Side-chain swaps in a minibinder against flagellar calmodulin

The target is flagellar calmodulin: MSREAISNNELTEEQIAEFKEAFSLFDKDGDGTITTSELGTVMRSLGQNPTEAELHDMINEVDADGNGTIDFTEFLTMMAKKMKDTDNEEEIKEAFKVFDKDGNGFISAQELRHVMCNLGEKLTDEEVDEMIREADIDGDNQINYTEFVKMMMQK

The starting binder is: SMPQLRWKKLVLKELLYELRQRGGSEEFIRETYAMVEAQEEPDAETFEYLMKKIKKPLKELRAQ

Backbone model:
Amino acid sequence: MSREAISNNELTEEQIAEFKEAFSLFDKDGDGTITTSELGTVMRSLGQNPTEAELHDMINEVDADGNGTIDFTEFLTMMAKKMKDTDNEEEIKEAFKVFDKDGNGFISAQELRHVMCNLGEKLTDEEVDEMIREADIDGDNQINYTEFVKMMMQK
Amino acid sequence: SMPQLRWKKLVLKELLYELRQRGGSEEFIRETYAMVEAQEEPDAETFEYLMKKIKKPLKELRAQ
Repeated sequence: MSREAISNNELTEEQIAEFKEAFSLFDKDGDGTITTSELGTVMRSLGQNPTEAELHDMINEVDADGNGTIDFTEFLTMMAKKMKDTDNEEEIKEAFKVFDKDGNGFISAQELRHVMCNLGEKLTDEEVDEMIREADIDGDNQINYTEFVKMMMQK
Repeated sequence: SMPQLRWKKLVLKELLYELRQRGGSEEFIRETYAMVEAQEEPDAETFEYLMKKIKKPLKELRAQ
């Protein structure tokens, strides 16, 4: 067993403890596993609302031998992935709204400079231009919402 | 890439600014800001960790 892989900075100790507690309520035999049919119920007890399609996809990604059971390590992997995707997109969207001061759906280099000044960041004009170019897929020297989300969600 | 790292830091700092405006803990904000400033590489795992760390208290305060 390797706690290092689970704690690879994806989940906090508090989150792991919370997930372990929920998992344990459905691990009736105490063998360290739950059934795939119980996955949805465990997730709902943690405040999640997965669809059947989401559950199917999650099971396929981590239950490689198809044995109908999920151990706690597999469950943590599923939860870490699910929480990254959902939580981050919401906050990235809110950040875009703040950066897009005039609400026109784009971030210009001028708006970026103003945001940086307000947050105490000091970058050169060339560094600001580099930031715009990193996310500017269309080459119009500004960033729309879709480009911003794509850049922020890429690894 | 360095521009991507700068974007990630900027988003995290904006979230911390909002947390402060909503009355978040100054100790938490200072500690987390220092973690953001210390980043030297565009590390997706670290960015996700910091986003989640800030989001928990922020969601609580937004609900008020």

Nothing here was measured, and every structure and effect on binding comes from a computational prediction.

Round 1. Does the binder gain or lose predicted affinity with aspartate in place of its Ser1, arginine in place of Lys8, leucine in place of Tyr17 and alanine in place of Arg62?

Prediction: It loses affinity, and no reliable bound arrangement emerges. The original residues touched target Glu134, Met152, Leu119 and Glu91, respectively, but which change matters is unresolved. The starting design remains the parent sequence, the best so far, on which the next swaps are made.

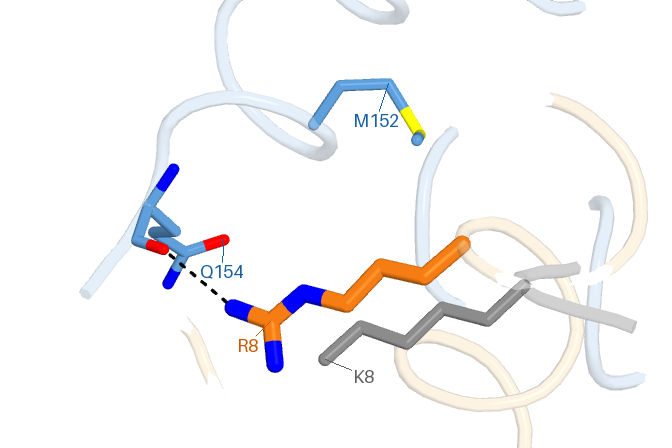
Arginine in place of binder Lys8 near target Met152 and Gln154, with the old side chain gray, the new one orange and target residues blue. Each close-up shows one of several predicted models, with close polar atoms joined by dashes; some don't hold up in repeat predictions, and the text doesn't count them.

Round 2. If we put arginine in place of Tyr17, leucine in place of Lys53, valine in place of Pro57 and asparagine in place of Leu58, do we lose predicted affinity?

Prediction: No, we gain it. In the binder's first helix, Arg17 rests against target Leu119 as tyrosine did, and Lys9 gains a salt bridge to target Glu121. The other swaps, in the third helix, make no lasting target contact, though removing proline may steady that helix. All four enter the parent sequence.

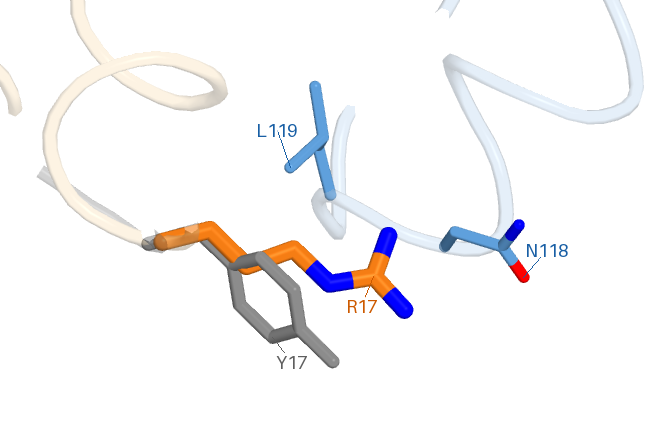
Arginine in place of binder Tyr17, with target Asn118 and Leu119.

Round 3. True or false: proline in place of Leu15 strengthens predicted binding.

Prediction: False; binding is essentially unchanged. Leucine lay against target Glu91, whereas proline meets target Val98 as the binder shifts. Proline usually strains a helix, but a new salt bridge from binder Glu14 to target Lys101 may compensate. The swap is not kept.

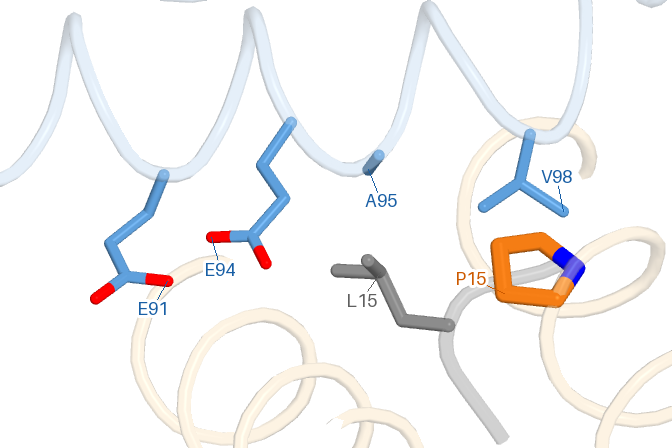
Proline in place of binder Leu15, with target Glu91, Ala95 and Val98.

Round 4. What consequence do asparagine in place of Leu15, leucine in place of Phe47 and glutamate in place of Lys55 have for predicted binding?

Prediction: Binding becomes weaker. The binder shifts, and its positions 15 and 47 let go of target Glu91 and Met152. Lys55 formed a salt bridge with target Glu91, while glutamate brings negative charge near target Glu94, a plausible source of repulsion. The parent sequence stands.

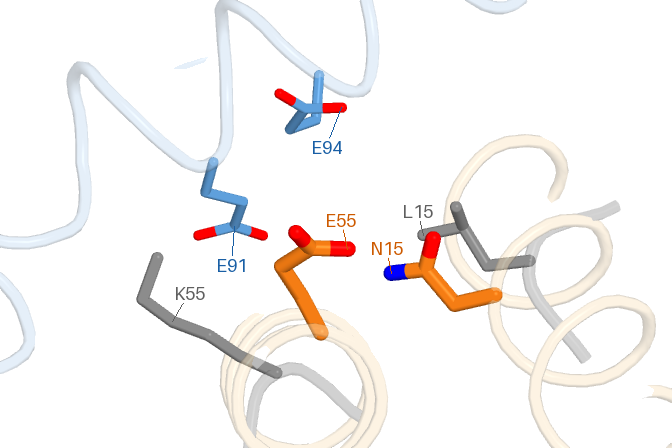
Glutamate in place of binder Lys55 and asparagine in place of Leu15 near target Glu91 and Glu94, with the old binder laid onto the new pose.

Round 5. Tell me whether arginine in place of Gln4 raises or lowers predicted affinity.

Prediction: Neither; affinity is about the same. Glutamine hydrogen-bonded to the backbone of target Met151 and Gln154. Arginine bonds to target Gln154 and Lys155 and pairs with Glu134, apparently an even trade. Gln4 stays.

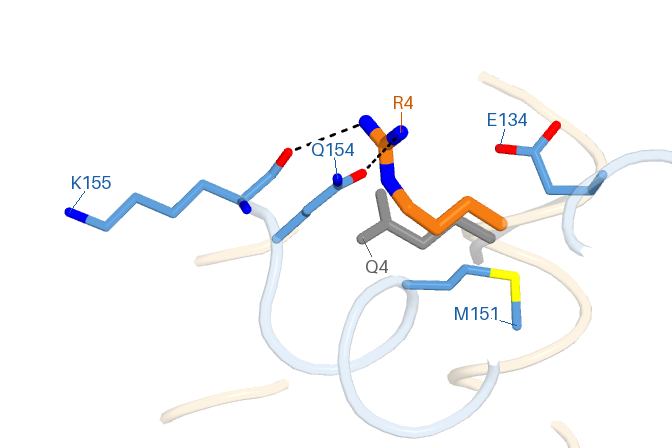
Arginine in place of binder Gln4, with target Glu134, Met151, Gln154 and Lys155.

Round 6. If we put tyrosine in place of Leu10, glutamate in place of Lys13 and serine in place of Arg17, do we lose predicted affinity?

Prediction: Yes, affinity falls. Tyr10 loses leucine's contact with target Phe99 and reaches toward Glu121 and Leu123. Glu13 turns a salt bridge with target Glu121 into a meeting of like charges, and short Ser17 no longer holds target Leu119. Each could contribute, and none is kept.

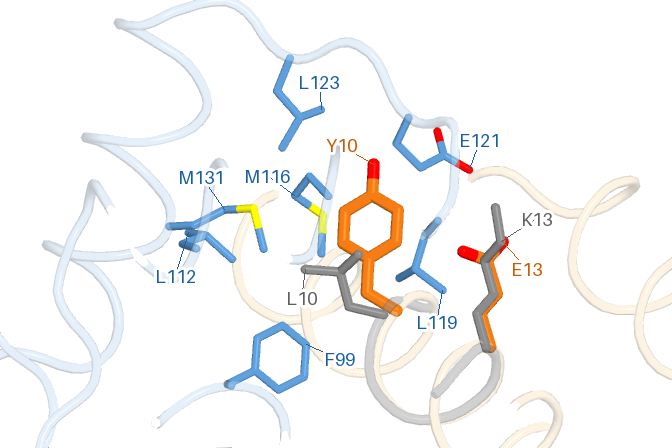
Tyrosine in place of binder Leu10 and glutamate in place of Lys13, with target Phe99, Leu119 and Glu121.

Round 7. True or false: glutamine in place of each of Trp7, Leu10, Arg22 and Glu48 strengthens predicted binding.

Prediction: False; binding gets far weaker, with no dependable placement. Trp7 filled a hydrophobic target pocket that includes Phe99, Met131 and Phe148, with Leu10 alongside, and polar glutamine probably suits this surface poorly. Arg22 and Glu48 also had polar contacts, with target Glu94 and Asn88. The parent sequence stands.

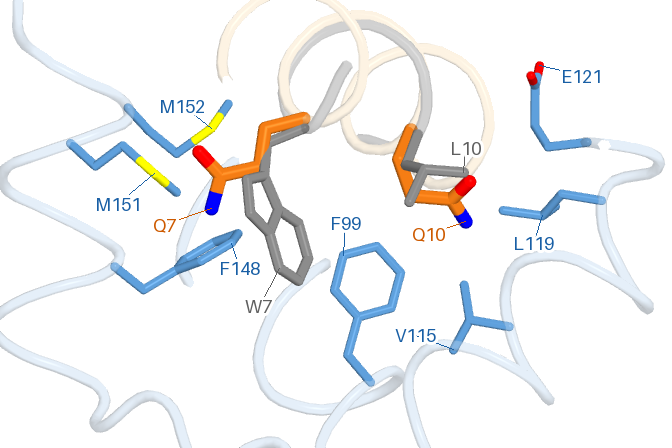
Glutamine in place of binder Trp7 and Leu10, laid onto the earlier pose, near target Phe99, Leu119 and Phe148.

Round 8. What consequence does tyrosine in place of Trp7 have for predicted binding?

Prediction: Binding becomes stronger. Tyrosine keeps the hydrogen bond to the backbone of target Met131 and stays against Met131 and Met151, but touches less of the pocket. That alone does not explain a gain. The binder also shifts, and new hydrogen bonds from its Gln4 and Lys8 to target Gln154 and Met152 may help. Tyr7 joins the parent sequence.

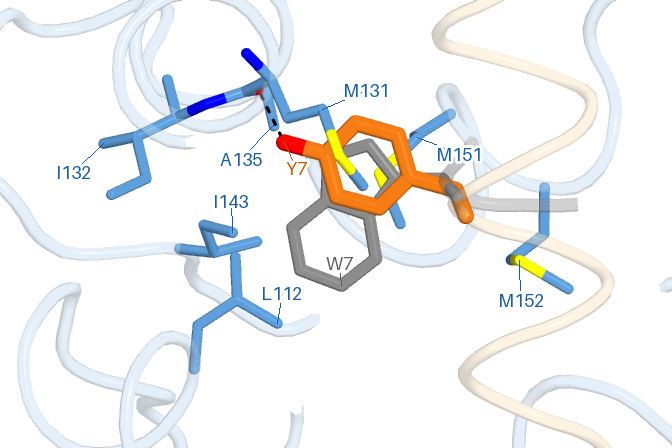
Tyrosine in place of binder Trp7, with target Met131, Ile143 and Met151.

Round 9. Tell me whether glycine in place of Ser1, leucine in place of Val11 and isoleucine in place of Leu15 raise or lower predicted affinity.

Prediction: They lower it sharply, leaving the binder's position uncertain. Ser1 only grazed the target, while Val11 sat against target Phe99, Phe148 and Met152, and Leu15 against Ala95 and Val98. The replacements at 11 and 15 are still hydrophobic, so shape may be the difficulty. All three are dropped.

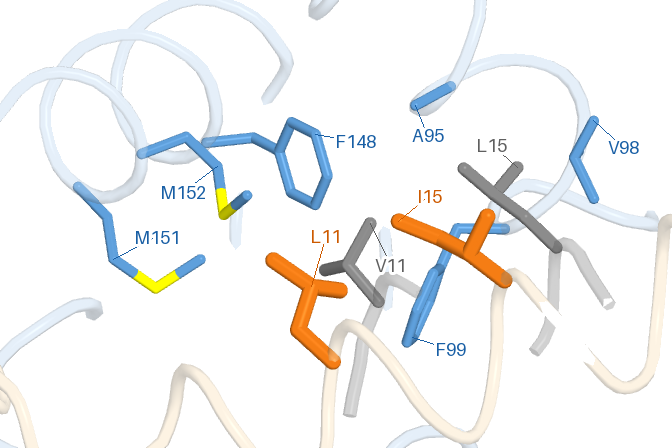
Leucine in place of binder Val11 and isoleucine in place of Leu15, laid onto the earlier pose, near target Ala95, Val98 and Phe99.

Round 10. If we put leucine in place of Arg6, tyrosine in place of Phe47 and leucine in place of Arg62, do we lose predicted affinity?

Prediction: Yes, affinity falls. Arg6 paired with target Glu127, and Arg62 with target Glu91 and Glu94. Leucine cannot form these salt bridges, which probably matters on so acidic a target. Tyr47 touches target Lys155 just as phenylalanine did. The parent sequence stands.

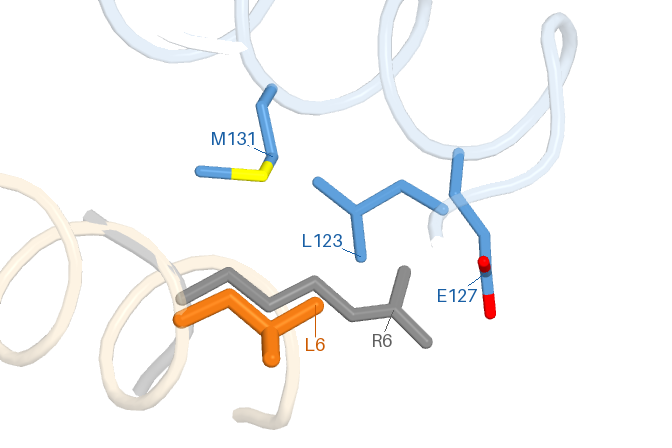
Leucine in place of binder Arg6, with target Leu123, Glu127 and Met131.

Round 11. True or false: lysine in place of Arg62 strengthens predicted binding.

Prediction: False; binding gets much weaker. Near the end of the binder's third helix, arginine bridged target Glu91 and Glu94, whereas lysine finds no lasting partner. The charge is the same, so arginine's reach and broad hydrogen-bonding tip seem to matter. Arg62 stays.

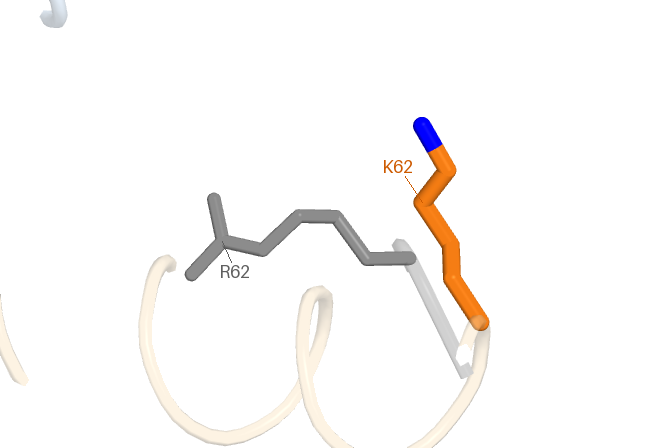
Lysine in place of binder Arg62, with the old binder laid onto the new pose and no target residue close enough to draw.

Round 12. What consequence do leucine in place of Gln4, tyrosine in place of Glu18 and histidine in place of Asn58 have for predicted binding?

Prediction: Binding becomes far weaker, and no trustworthy complex results. Gln4 hydrogen-bonded to target Gln154, Glu18 paired with target Lys101, and Asn58 hydrogen-bonded to target Glu91. Disturbing these polar links together may be too costly. The swaps are discarded.

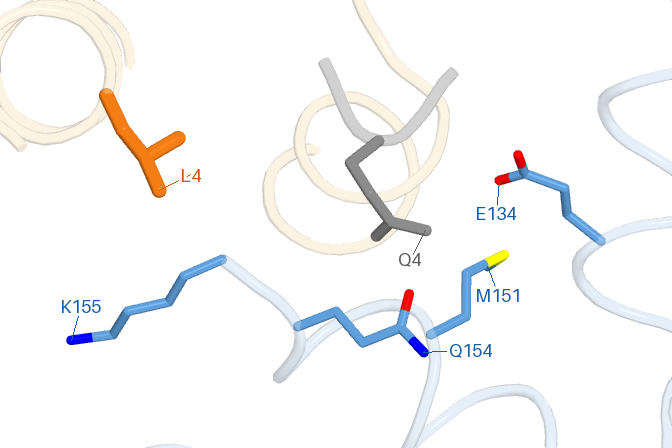
Leucine in place of binder Gln4, laid onto the earlier pose, near target Met151 and Gln154.

Round 13. Tell me whether lysine in place of Leu10, methionine in place of Lys13 and arginine in place of Glu14 raise or lower predicted affinity.

Prediction: They lower it greatly, with no settled binding position. Leu10 nestled among target Leu112, Val115, Met116 and Leu119, and Glu14 lay on target Phe99 and Val115. Positive charges probably fit badly there, and methionine cannot reproduce Lys13's salt bridge to target Glu121. None is kept.

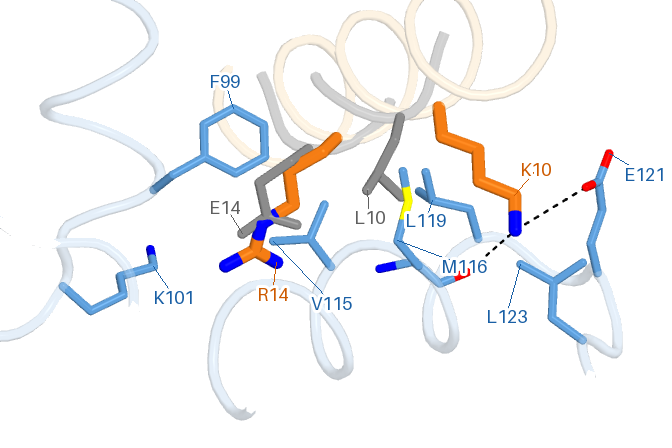
Lysine in place of binder Leu10 and arginine in place of Glu14, with target Phe99, Lys101, Val115 and Leu119.

Round 14. If we put tryptophan in place of Tyr7, phenylalanine in place of Lys8 and glutamate in place of Met35, do we lose predicted affinity?

Prediction: No, we gain it. Trp7 keeps the bond to target Met131 and extends to Leu112, Ile143 and Phe148. Phe8 gives up lysine's hydrogen bonds but lays a ring on target Met152. Position 35, in the second helix, stays off the interface. Since tyrosine was favored in round 8, the better ring at 7 may depend on the surrounding sequence. All three swaps enter the parent sequence.

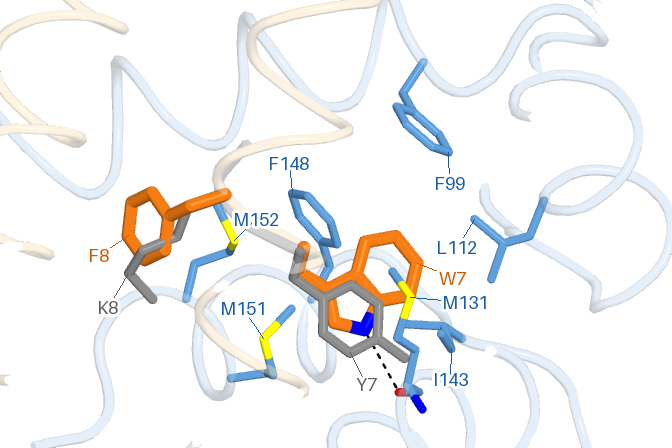
Tryptophan in place of binder Tyr7 and phenylalanine in place of Lys8, with target Met131, Phe148 and Met152.

Round 15. True or false: alanine in place of Arg6, tryptophan in place of Phe8 and glutamine in place of Leu10 strengthen predicted binding.

Prediction: False; binding gets far weaker. Ala6 forfeits salt bridges to target Glu127 and Glu130, and Gln10 loses target Phe99 and Leu112. Trp8 still touches target Met152 and adds a hydrogen bond, so the other swaps are likelier causes. The parent sequence stands.

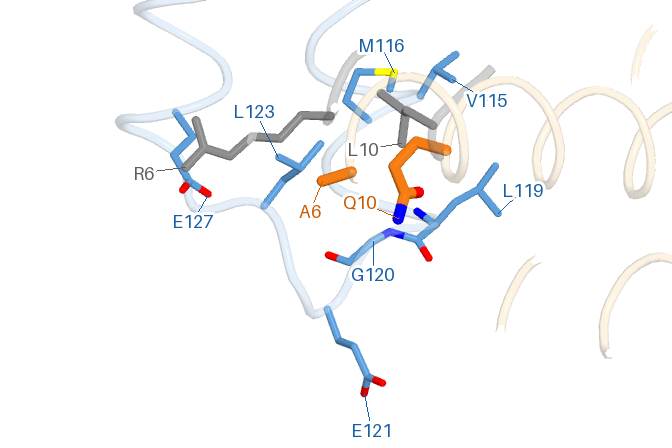
Glutamine in place of binder Leu10 and alanine in place of Arg6, with target Met116, Leu119 and Glu127.

Round 16. What consequence do proline in place of Glu14, glutamine in place of both Glu48 and Lys52, and tyrosine in place of Leu61 have for predicted binding?

Prediction: Binding becomes much weaker. Pro14 loses the salt bridge to target Lys101 and may distort the first helix, while Gln48 loses the one to target Lys84. Gln52 newly touches target Ile6, and Tyr61 makes no lasting contact. None is carried forward.

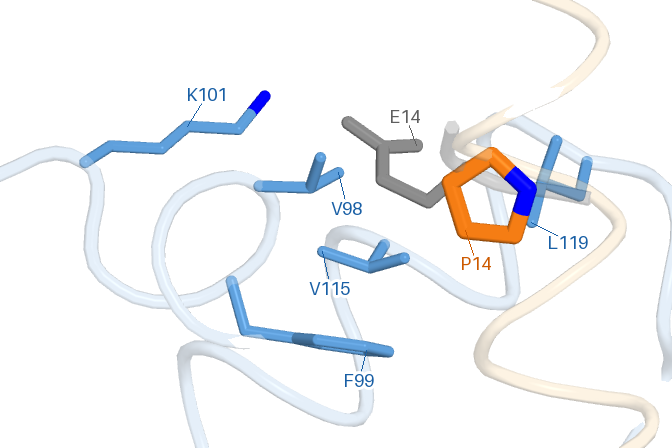
Proline in place of binder Glu14, with target Phe99, Lys101 and Leu119.

Round 17. Tell me whether leucine in place of Trp7, tyrosine in place of Leu10 and aspartate in place of Lys55 raise or lower predicted affinity.

Prediction: They lower it steeply, and the binder cannot be placed reliably. Leu7 cannot donate the side-chain hydrogen bond to target Met131, Tyr10 may be too bulky for leucine's site, and Asp55 would face target Asp87, lysine's former partner, with like charge. The parent sequence stands.

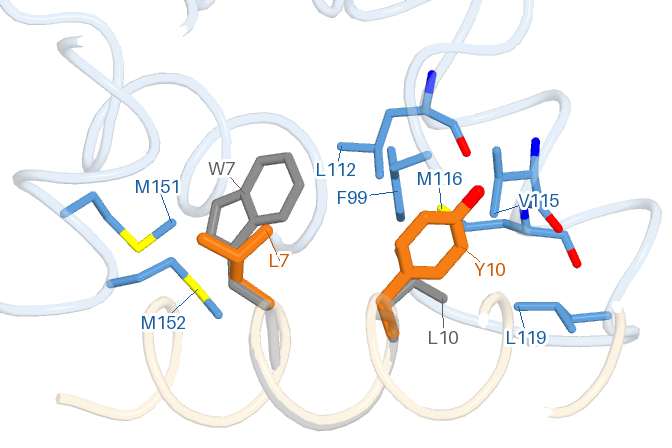
Leucine in place of binder Trp7 and tyrosine in place of Leu10, laid onto the earlier pose, near target Phe99, Leu112 and Met151.

Round 18. If we put aspartate in place of Phe8, isoleucine in place of Glu18 and valine in place of Lys55, do we lose predicted affinity?

Prediction: Yes, affinity falls a long way. Asp8 only brushes target Met152. Ile18 retains target Val98 but loses the salt bridge to Lys101, and Val55 touches target Ile92 but gives up polar bonds to Asp87 and Asn88. The added hydrophobic contact apparently cannot compensate. The swaps are dropped.

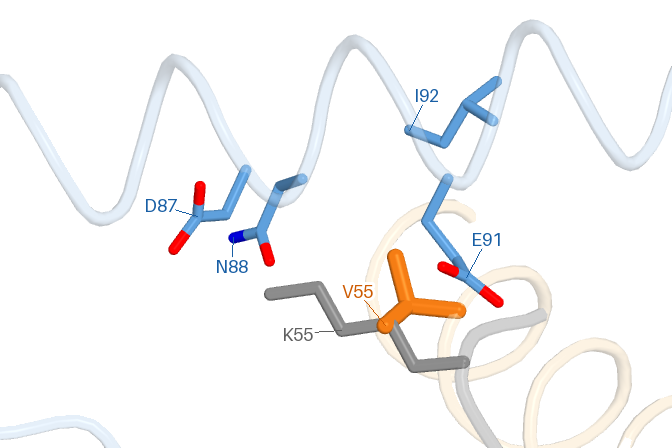
Valine in place of binder Lys55, with target Asp87, Asn88, Glu91 and Ile92.

Round 19. True or false: leucine in place of Gln4, methionine in place of Val11 and histidine in place of Lys55 strengthen predicted binding.

Prediction: False; binding is essentially unchanged. Leu4 trades hydrogen bonds for packing on target Met151, Met152 and Gln154, and Met11 adds target Ala95 and Met152. His55 loses the salt bridge to target Asp87 but keeps the hydrogen bond to Asn88. Gains and losses may cancel, and the parent sequence stays.

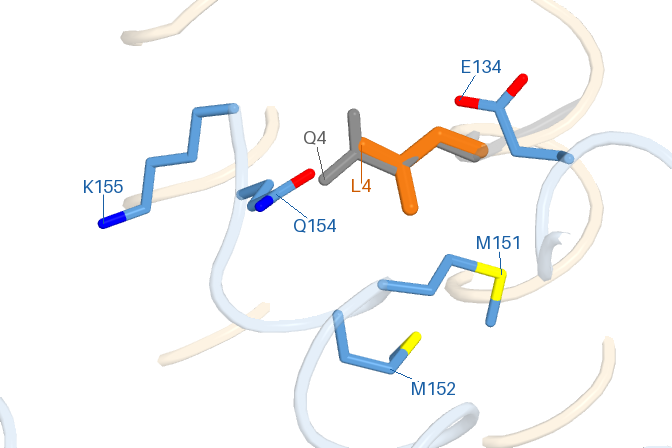
Leucine in place of binder Gln4, with target Met151, Met152 and Gln154.

The best design comes from round 14, and is predicted to bind far better than the start, with a confidently modelled interface: SMPQLRWFKLVLKELLRELRQRGGSEEFIRETYAEVEAQEEPDAETFEYLMKLIKKVNKELRAQ

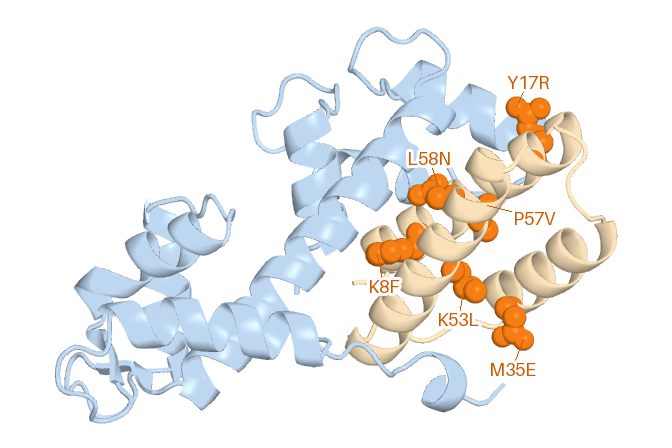
The final complex, with the target pale blue, the binder pale orange and side chains that differ from the start as orange spheres.

The predictions favor a first helix that fills the target's hydrophobic pocket. Binder position 7 needs an aromatic side chain that can hydrogen-bond to target Met131, either tryptophan or tyrosine. Around it, the best design uses Phe8 against target Met152, Leu10 against Leu112 and Met116, and Val11 against Phe99 and Phe148. Every variant replacing Leu10 fared worse, though each carried other swaps. Positions 4 and 15 accept some variety.

Around the pocket, the predictions favor complementary charges: binder Arg6 for target Glu127 and Glu130, Lys13 for Glu121, and Glu14 and Glu18 for Lys101. On the third helix, binder position 55 suits a hydrogen-bond donor near target Asp87 and Asn88, and position 62 calls for arginine facing target Glu91 and Glu94. The predictions argue against nonaromatic residues at 7, polar or bulky ones at 10, acidic ones at 13 or 55, and even lysine at 62, the one loss traced to a single swap.